# Mutating a two-helix minibinder against an ictacalcin-like protein

The surface covered by this binder lay near the amino terminus of an ictacalcin-like protein from Percomorphaceae fishes. It consisted mainly of one helical face, with both nonpolar and polar side chains, and the charged loop that followed it.

Target sequence: MSDIQKAMALLITSYTKYASKEGDKDTLNKEELKELLQNEFGEMLCKANDKAGIDRIFNDLDKDKNNTVDFGEFVNLVCCLTQMCHEYFIGKR

Starting binder, 66 residues: SMSEEEETEYILRRLEDALAITEKRLKKALAKGASGKRIASIQRMIALIRMFIKLTREELAKVRAQ

Predicted starting complex, target first:
């Protein structure tokens, strides 16, 4: 498998792991999103991992205002974070 | 540090766990009479996971043969 295929597989399995924690839904609630952010991103998102930061992230992702984050919205989060990290490395001298 | 075989086995285990979770989710949704859109969404996720399992098993066979 290519590195991109491995990354895709790990994104899918990570989302599934957290979205299944308490119930039979395939979406993330706020608590599951908080757990995902803390475990998978940790120090990378240090300020955003507090309650206010997590609430802002969840509300931005929950475009439909149904109090959940689906897989597509999760992928958008990862895309945004990847772009932010890339911009940081390019601008850093 | 993980060997290529160990890394591939790890990914396969993660995918198999995700498949089991998602198949259980489908059974519960069917039992609850969930909407057709909900069922189709779960089925698409199962298909995606199965595609990656197939790819990962093929890779693991290559790694073990050489």
């Amino acid at each position: 498998m290519s590195d991109i295929q491995k990354a895709m597989a790990l994104l899918i399995t990570s989302y599934t792991k957290y979205a299944s924690k308490e119930g039979d839904k395939d979406t993330l609630n706020k608590e599951e999103l908080k757990e995902l952010l803390q475990n998978e991103f940790g120090e990378m998102l240090c300020k955003a991992n507090d309650k206010a930061g997590i609430d802002r992230i969840f509300n931005d992702l929950d475009k439909d205002k149904n109090n959940t984050v689906d897989f597509g919205e999760f992928v958008n989060l990862v895309c945004c974070l990847t772009q932010m990290c890339h911009e940081y490395f390019i601008g850093k001298r | 540090s993980m060997s290529e075989e160990e890394e591939t086995e790890y990914i396969l285990r993660r995918l198999e766990d995700a498949l089991a979770i998602t198949e259980k989710r489908l059974k519960k949704a069917l039992a609850k009479g969930a909407s057709g859109k909900r069922i189709a969404s779960i089925q698409r996720m199962i298909a995606l996971i199965r595609m990656f399992i197939k790819l990962t098993r093929e890779e693991l066979a290559k790694v073990r043969a050489q």

All structures were computed rather than measured, and each effect on binding was a judgment drawn from a model's assessment of the interface. Each mutant was compared with its parent sequence, the best design up to that point. Mutations were always in the binder, and target residues are identified as such.

## Glutamate 7 to asparagine, serine 41 to glutamate

Placing asparagine at position 7 in the first helix and glutamate at 41 in the second left predicted binding essentially unchanged. The pair moved a negative charge between helices, but neither the starting design nor the mutant could be placed reliably on the target. The starting design remained the parent sequence.

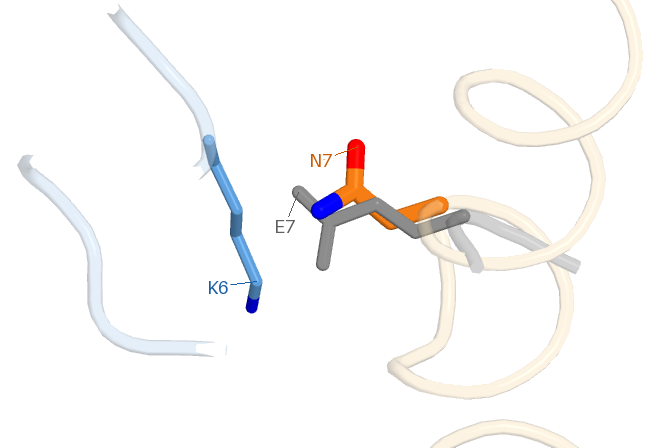
Glutamate 7 to asparagine beside target Lys6, with the old side chain gray, the new one orange and the target blue. Each close-up shows one of several predicted models, with close polar atoms joined by dashes; some don't hold up in repeat predictions, and the text doesn't count them.

## Leucine 48 to tyrosine, glutamate 59 to asparagine

The mutant with Tyr48 and Asn59 scored below the parent sequence. Its second helix had gained an aromatic ring and lost a charge, but with the binding geometry uncertain, no contact could explain the decline.

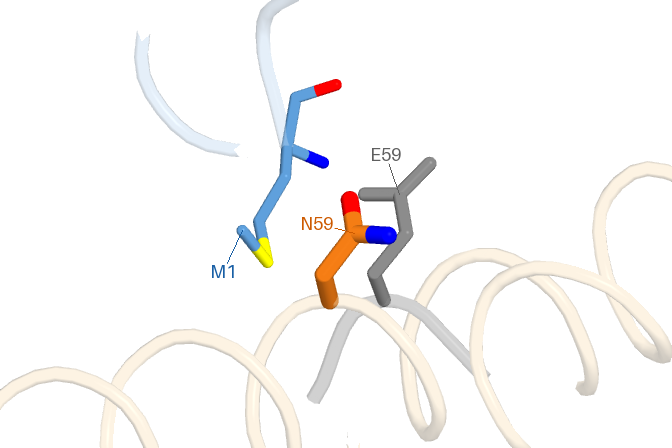
Glutamate 59 to asparagine, shown with target Met1.

## Arginine 14 to glutamine, isoleucine 21 to valine

With Gln14 and Val21, the binder came out about level in the prediction. Removing a positive charge and a little nonpolar bulk from the first helix did not settle its placement, and neither mutation was kept.

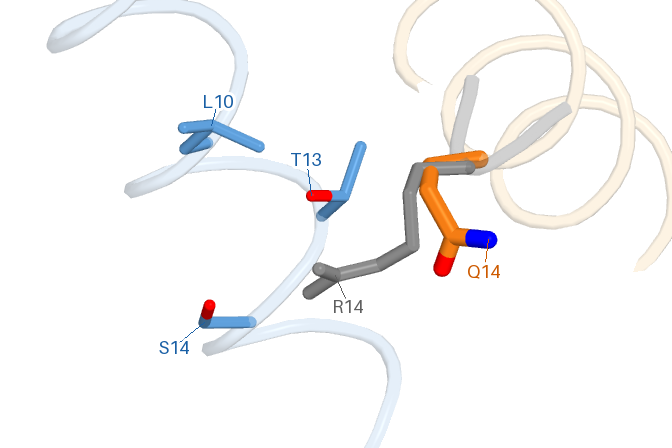
Arginine 14 to glutamine, with target Leu10, Thr13 and Ser14.

## Arginine 14 to alanine, alanine 18 to lysine

Introducing Ala14 and Lys18 gave a poorer predicted binder. A positive charge moved about one turn along the first helix, but there was still no dependable interface from which to infer a cause.

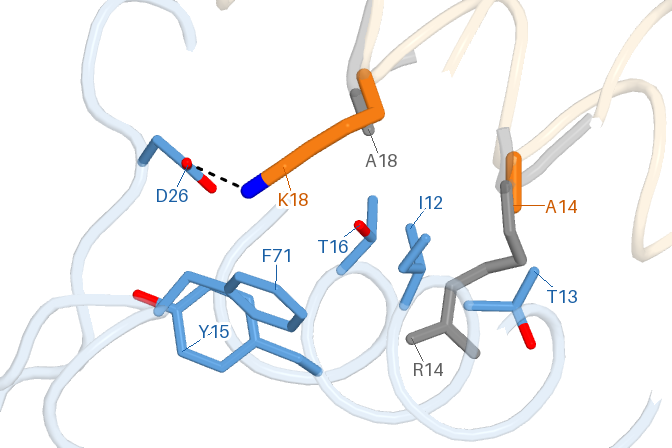
Arginine 14 to alanine and alanine 18 to lysine, with the old binder overlaid on the new pose near target Ile12, Thr13, Tyr15 and Thr16.

## Leucine 48 to methionine, phenylalanine 52 to alanine

Predicted binding was reduced with Met48 and Ala52. The second helix gained a more flexible side chain and lost a ring, leaving less nonpolar surface to bury, although the uncertain placement prevented any firm explanation.

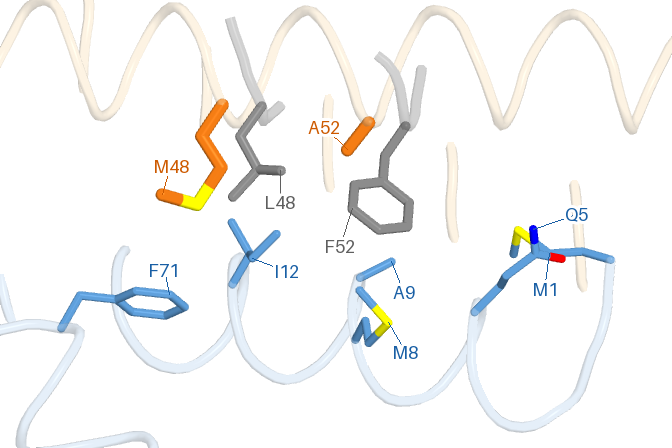
Leucine 48 to methionine and phenylalanine 52 to alanine, with target Met8, Ala9, Ile12 and Phe71.

## Threonine 22 to tyrosine, arginine 25 to leucine

The mutant carrying Tyr22 and Leu25 in the first helix was a far better predicted binder. Unlike its parent, it had a well-defined position on the target. Tyr22 lay against target Thr16 and Asp26 and formed a hydrogen bond to Asp26, while Leu25 rested on target Asp24 and Lys25.

Tyrosine reaches farther than threonine, offering a ring for packing and a hydroxyl that can donate to a carboxylate. Leucine can cover the hydrocarbon portions of charged residues. Together they probably anchored the helix to the target loop, though their separate contributions were unknown. This mutant became the parent sequence.

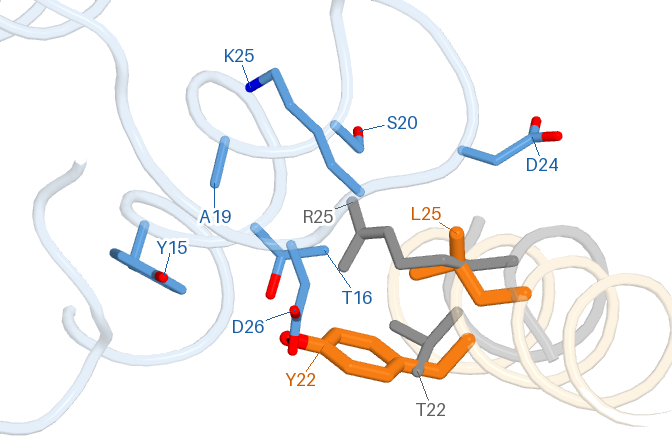
Threonine 22 to tyrosine and arginine 25 to leucine, with target Thr16, Asp24, Lys25 and Asp26.

## Tyrosine 22 to phenylalanine, phenylalanine 52 to tyrosine

Exchanging the aromatics to give Phe22 and Tyr52 put the mutant far behind in the prediction, without a reliable placement. Phe22 lacked the hydroxyl that had bonded to target Asp26. Tyr52 added one where Phe52 had nestled among target Gln5, Met8, Ala9 and Ile12. Either losing a hydrogen bond or burying a polar group in that largely nonpolar patch could have been responsible.

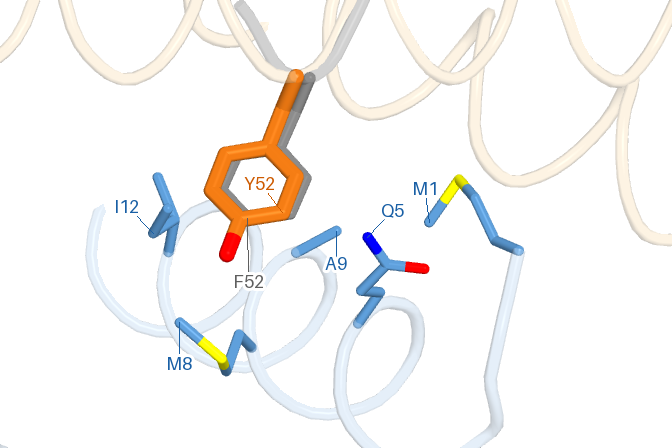
Phenylalanine 52 to tyrosine, with target Gln5, Met8, Ala9 and Ile12.

## Glutamate 7 to isoleucine, glutamate 59 to aspartate

The combination of Ile7 and Asp59 scored below the parent sequence. Glu7 had formed a salt bridge with target Lys6, whereas isoleucine found no consistent partner. Asp59 preserved the hydrogen bond to the backbone of target Met1, but binder Ile49 lost contact with target Ile12. The missing charge pair and packing were plausible causes.

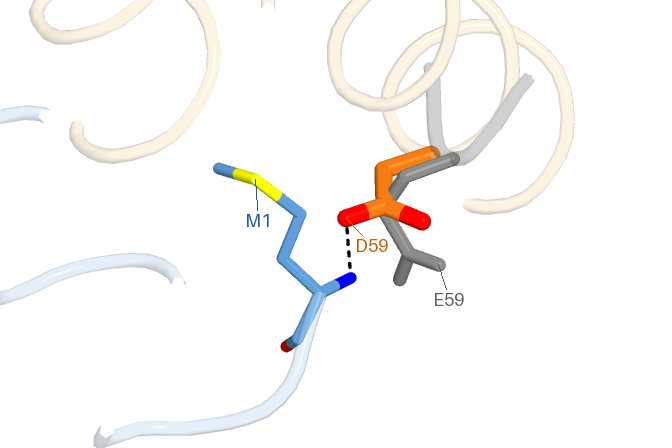
Glutamate 59 to aspartate, shown with target Met1.

## Phenylalanine 52 to alanine, glutamate 59 to lysine

With Ala52 and Lys59, predicted binding was greatly reduced, and the binder's position became uncertain. Alanine could hardly fill the space Phe52 had occupied on the target helix, and lysine reversed the charge of the residue bonded to the backbone of target Met1. The second helix may thus have lost two supports at once.

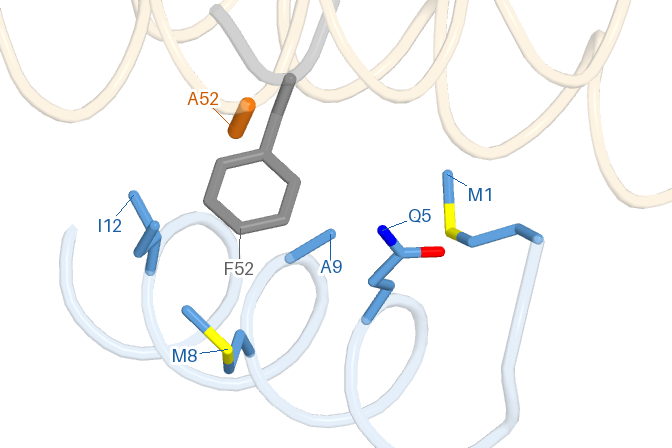
Phenylalanine 52 to alanine, with target Gln5, Met8, Ala9 and Ile12.

## Arginine 14 to glutamate, lysine 28 to asparagine

The mutant with Glu14 and Asn28, both in the first helix, came out ahead in the prediction. Arg14 had touched target Thr13 and hydrogen-bonded to target Thr13 and Ser14. Glu14 gave up those bonds, kept the packing and gained a salt bridge with target Lys17. Asn28 stayed against target Asp24, replacing the lysine's salt bridge with a hydrogen bond.

An acid probably suited the neighborhood of target Lys17 better than another positive charge, but the gain could not be assigned to either mutation alone. Both joined the parent sequence.

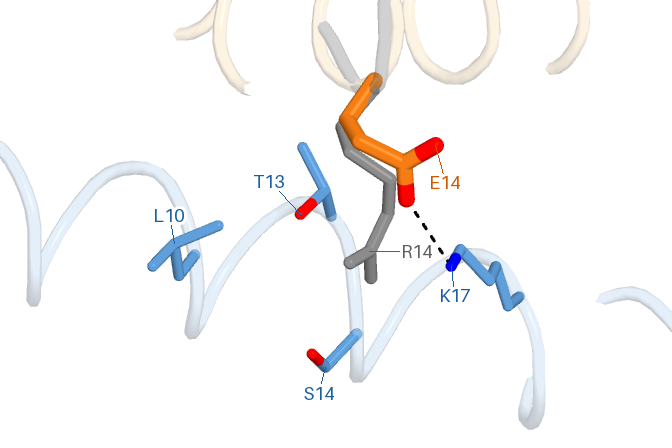
Arginine 14 to glutamate, with target Thr13, Ser14 and Lys17.

## Leucine 15 to phenylalanine, leucine 55 to tyrosine

Installing Phe15 and Tyr55 produced a far poorer predicted binder with no dependable placement. Leu15, in the first helix, had fitted against target Ala9 and Thr13, and Leu55, in the second, against target Met1. One or both rigid rings may have been too bulky for these sites.

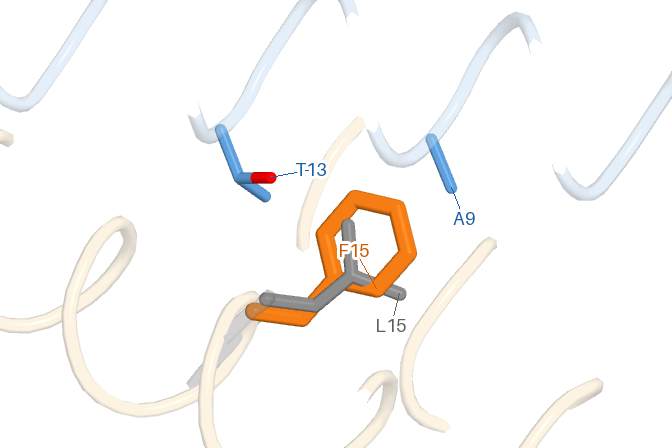
Leucine 15 to phenylalanine, with target Ala9 and Thr13.

## Glutamate 14 to valine, leucine 55 to glutamine

The mutant bearing Val14 and Gln55 scored far below the parent sequence. Valine still touched target Thr13 but could not form the salt bridge with target Lys17. Glutamine remained against target Met1, presumably as a less suitable partner for its nonpolar side chain. Binder Ile49 also lost its contact with target Ile12.

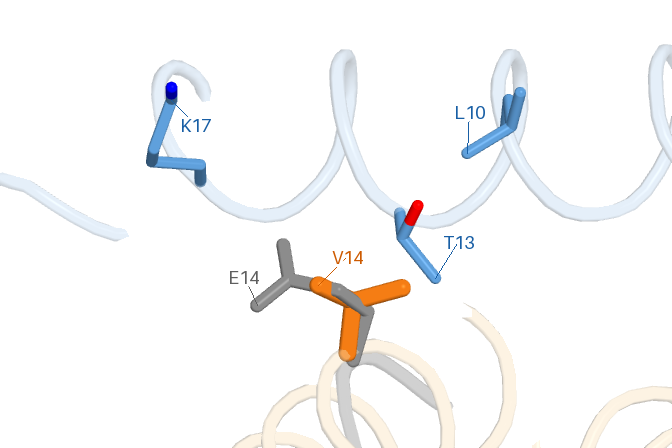
Glutamate 14 to valine, with target Leu10, Thr13 and Lys17.

## Tyrosine 22 to leucine, asparagine 28 to lysine

Predicted binding fell sharply with Leu22 and Lys28. Leucine reached target Thr16 but lost both packing and hydrogen bonding with target Asp26, while lysine restored the salt bridge to target Asp24. Elsewhere, binder Ala18 and Phe52 gained contacts with target Thr13 and Met1, respectively, and binder Leu15 left target Ala9. Because Lys28 had been compatible with a well-defined interface earlier, losing tyrosine seemed the likelier main cause.

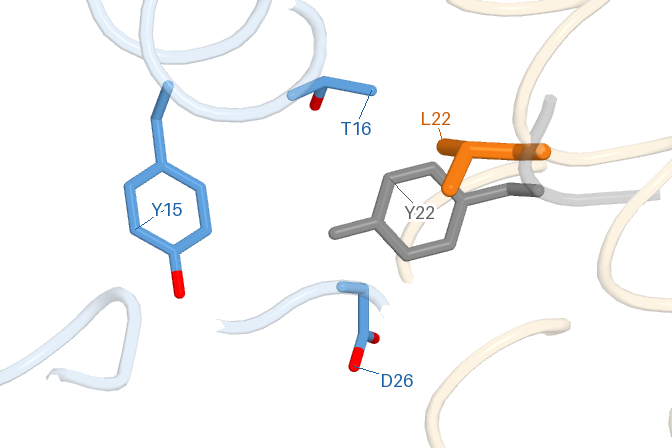
Tyrosine 22 to leucine, with target Tyr15, Thr16 and Asp26.

## Glutamate 14 to leucine, arginine 38 to glutamate

With Leu14 and Glu38, the binder came out far behind in the prediction. Leucine retained contact with target Thr13 but not the salt bridge to target Lys17. Arg38, in the second helix, had paired with target Asp26, whereas glutamate made no lasting contact and was probably repelled. Binder Tyr22 also lost its hydrogen bond to that aspartate, and binder Asn28 separated from target Asp24, suggesting a wider loosening at the loop.

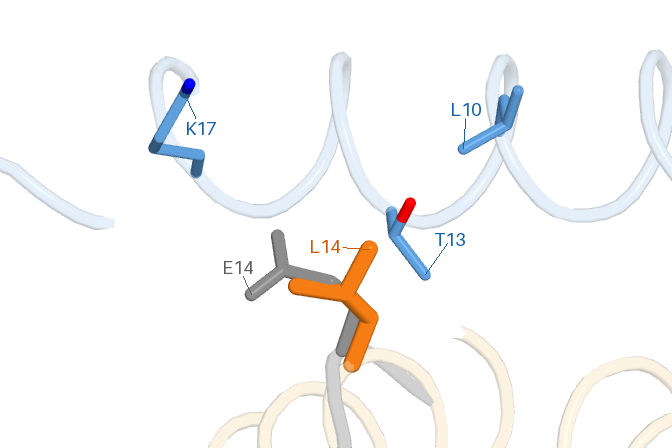
Glutamate 14 to leucine, with target Leu10, Thr13 and Lys17.

## Glutamate 7 to glutamine, leucine 55 to aspartate

Gln7 and Asp55 together made a poorer predicted binder. Neutral glutamine only grazed target Lys6, with which glutamate had formed a salt bridge. Aspartate still met target Met1, but put a charge where leucine had offered a nonpolar surface. Either change could have contributed.

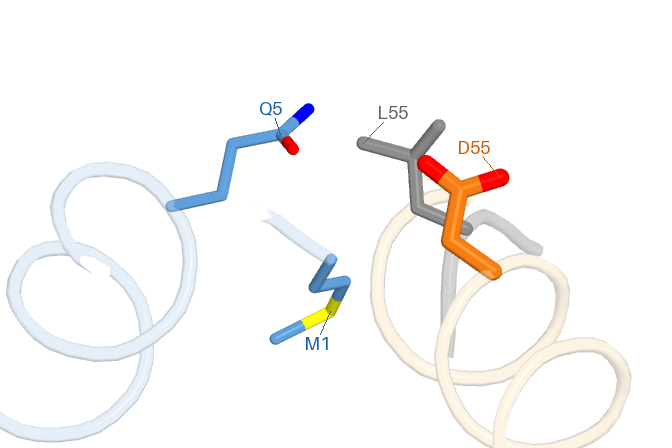
Leucine 55 to aspartate, with target Met1 and Gln5.

## Asparagine 28 to isoleucine, threonine 56 to methionine

Predicted binding was much reduced by Ile28 and Met56. Isoleucine stayed against target Asp24 without asparagine's hydrogen bond, and the bond from binder Tyr22 to target Asp26 also disappeared. In the second helix, Met56 touched target Met1 as threonine had, while Phe52 gained that contact and Leu55 lost it. The rearranged packing apparently did not compensate for the missing polar interactions.

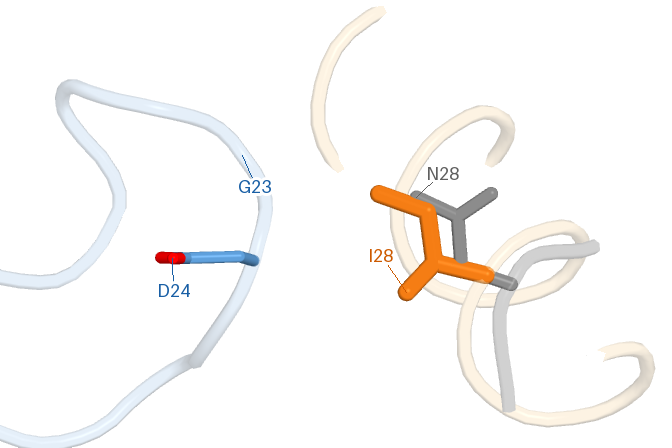
Asparagine 28 to isoleucine, with target Gly23 and Asp24.

## Leucine 25 to isoleucine, threonine 56 to isoleucine

The mutant with isoleucine at both 25 and 56 scored below the parent sequence. Position 25 still met target Asp24 and Lys25, and position 56 still met target Met1. Binder Ala18 and Phe52 gained contacts with target Thr13 and Met1, respectively, but binder Glu7 lost its salt bridge to target Lys6. The local contacts did not explain the result, although the other changes suggested a small shift of the binder.

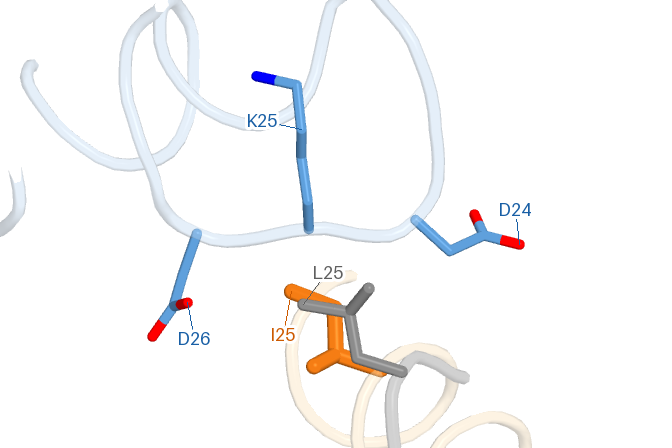
Leucine 25 to isoleucine, with target Asp24, Lys25 and Asp26.

## The resulting design and the target's preferences

The best design combined threonine 22 to tyrosine, arginine 25 to leucine, arginine 14 to glutamate and lysine 28 to asparagine. It was a far better predicted binder than the starting design, with a confidently modelled interface.

Final sequence: SMSEEEETEYILRELEDALAIYEKLLKNALAKGASGKRIASIQRMIALIRMFIKLTREELAKVRAQ

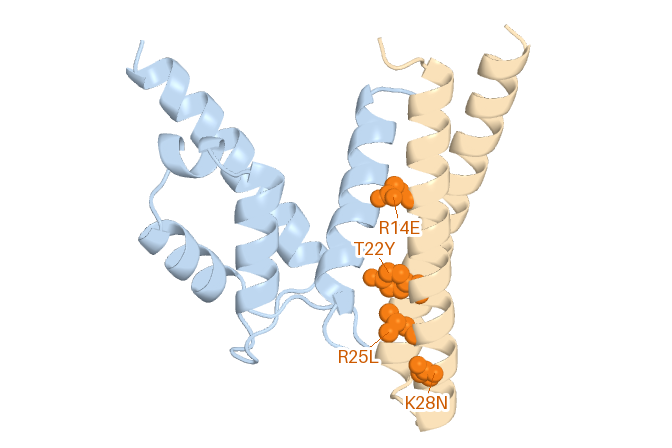
The whole final complex, with the target pale blue, the binder pale orange and side chains that differ from the start as orange spheres.

At the target loop, the predictions favored packing combined with polar partners for the aspartates. Binder Tyr22 and Arg38 engaged target Asp26, binder Asn28 and Lys32 engaged target Asp24, and binder Leu25 lay against the loop. Along the target helix, they favored acids at binder positions 7 and 14, opposite target Lys6 and Lys17.

The remaining surface favored closely fitted, mostly nonpolar side chains. Binder Leu15 met target Ala9 and Thr13, binder Leu48, Ile49 and Phe52 gathered around target Ile12, and binder Met45, never varied, touched target Phe71. Binder Leu55 and Thr56 covered target Met1, whose backbone bonded to binder Glu59.

Because mutations came in pairs, individual preferences remained inferences. Overall, the predictions favored keeping the hydrogen-bonding groups at binder positions 22 and 28 and the charges at 7, 14 and 38, while avoiding aromatic bulk at 15 and 55, polar residues at 55, and either shrinking Phe52 or adding a hydroxyl to it.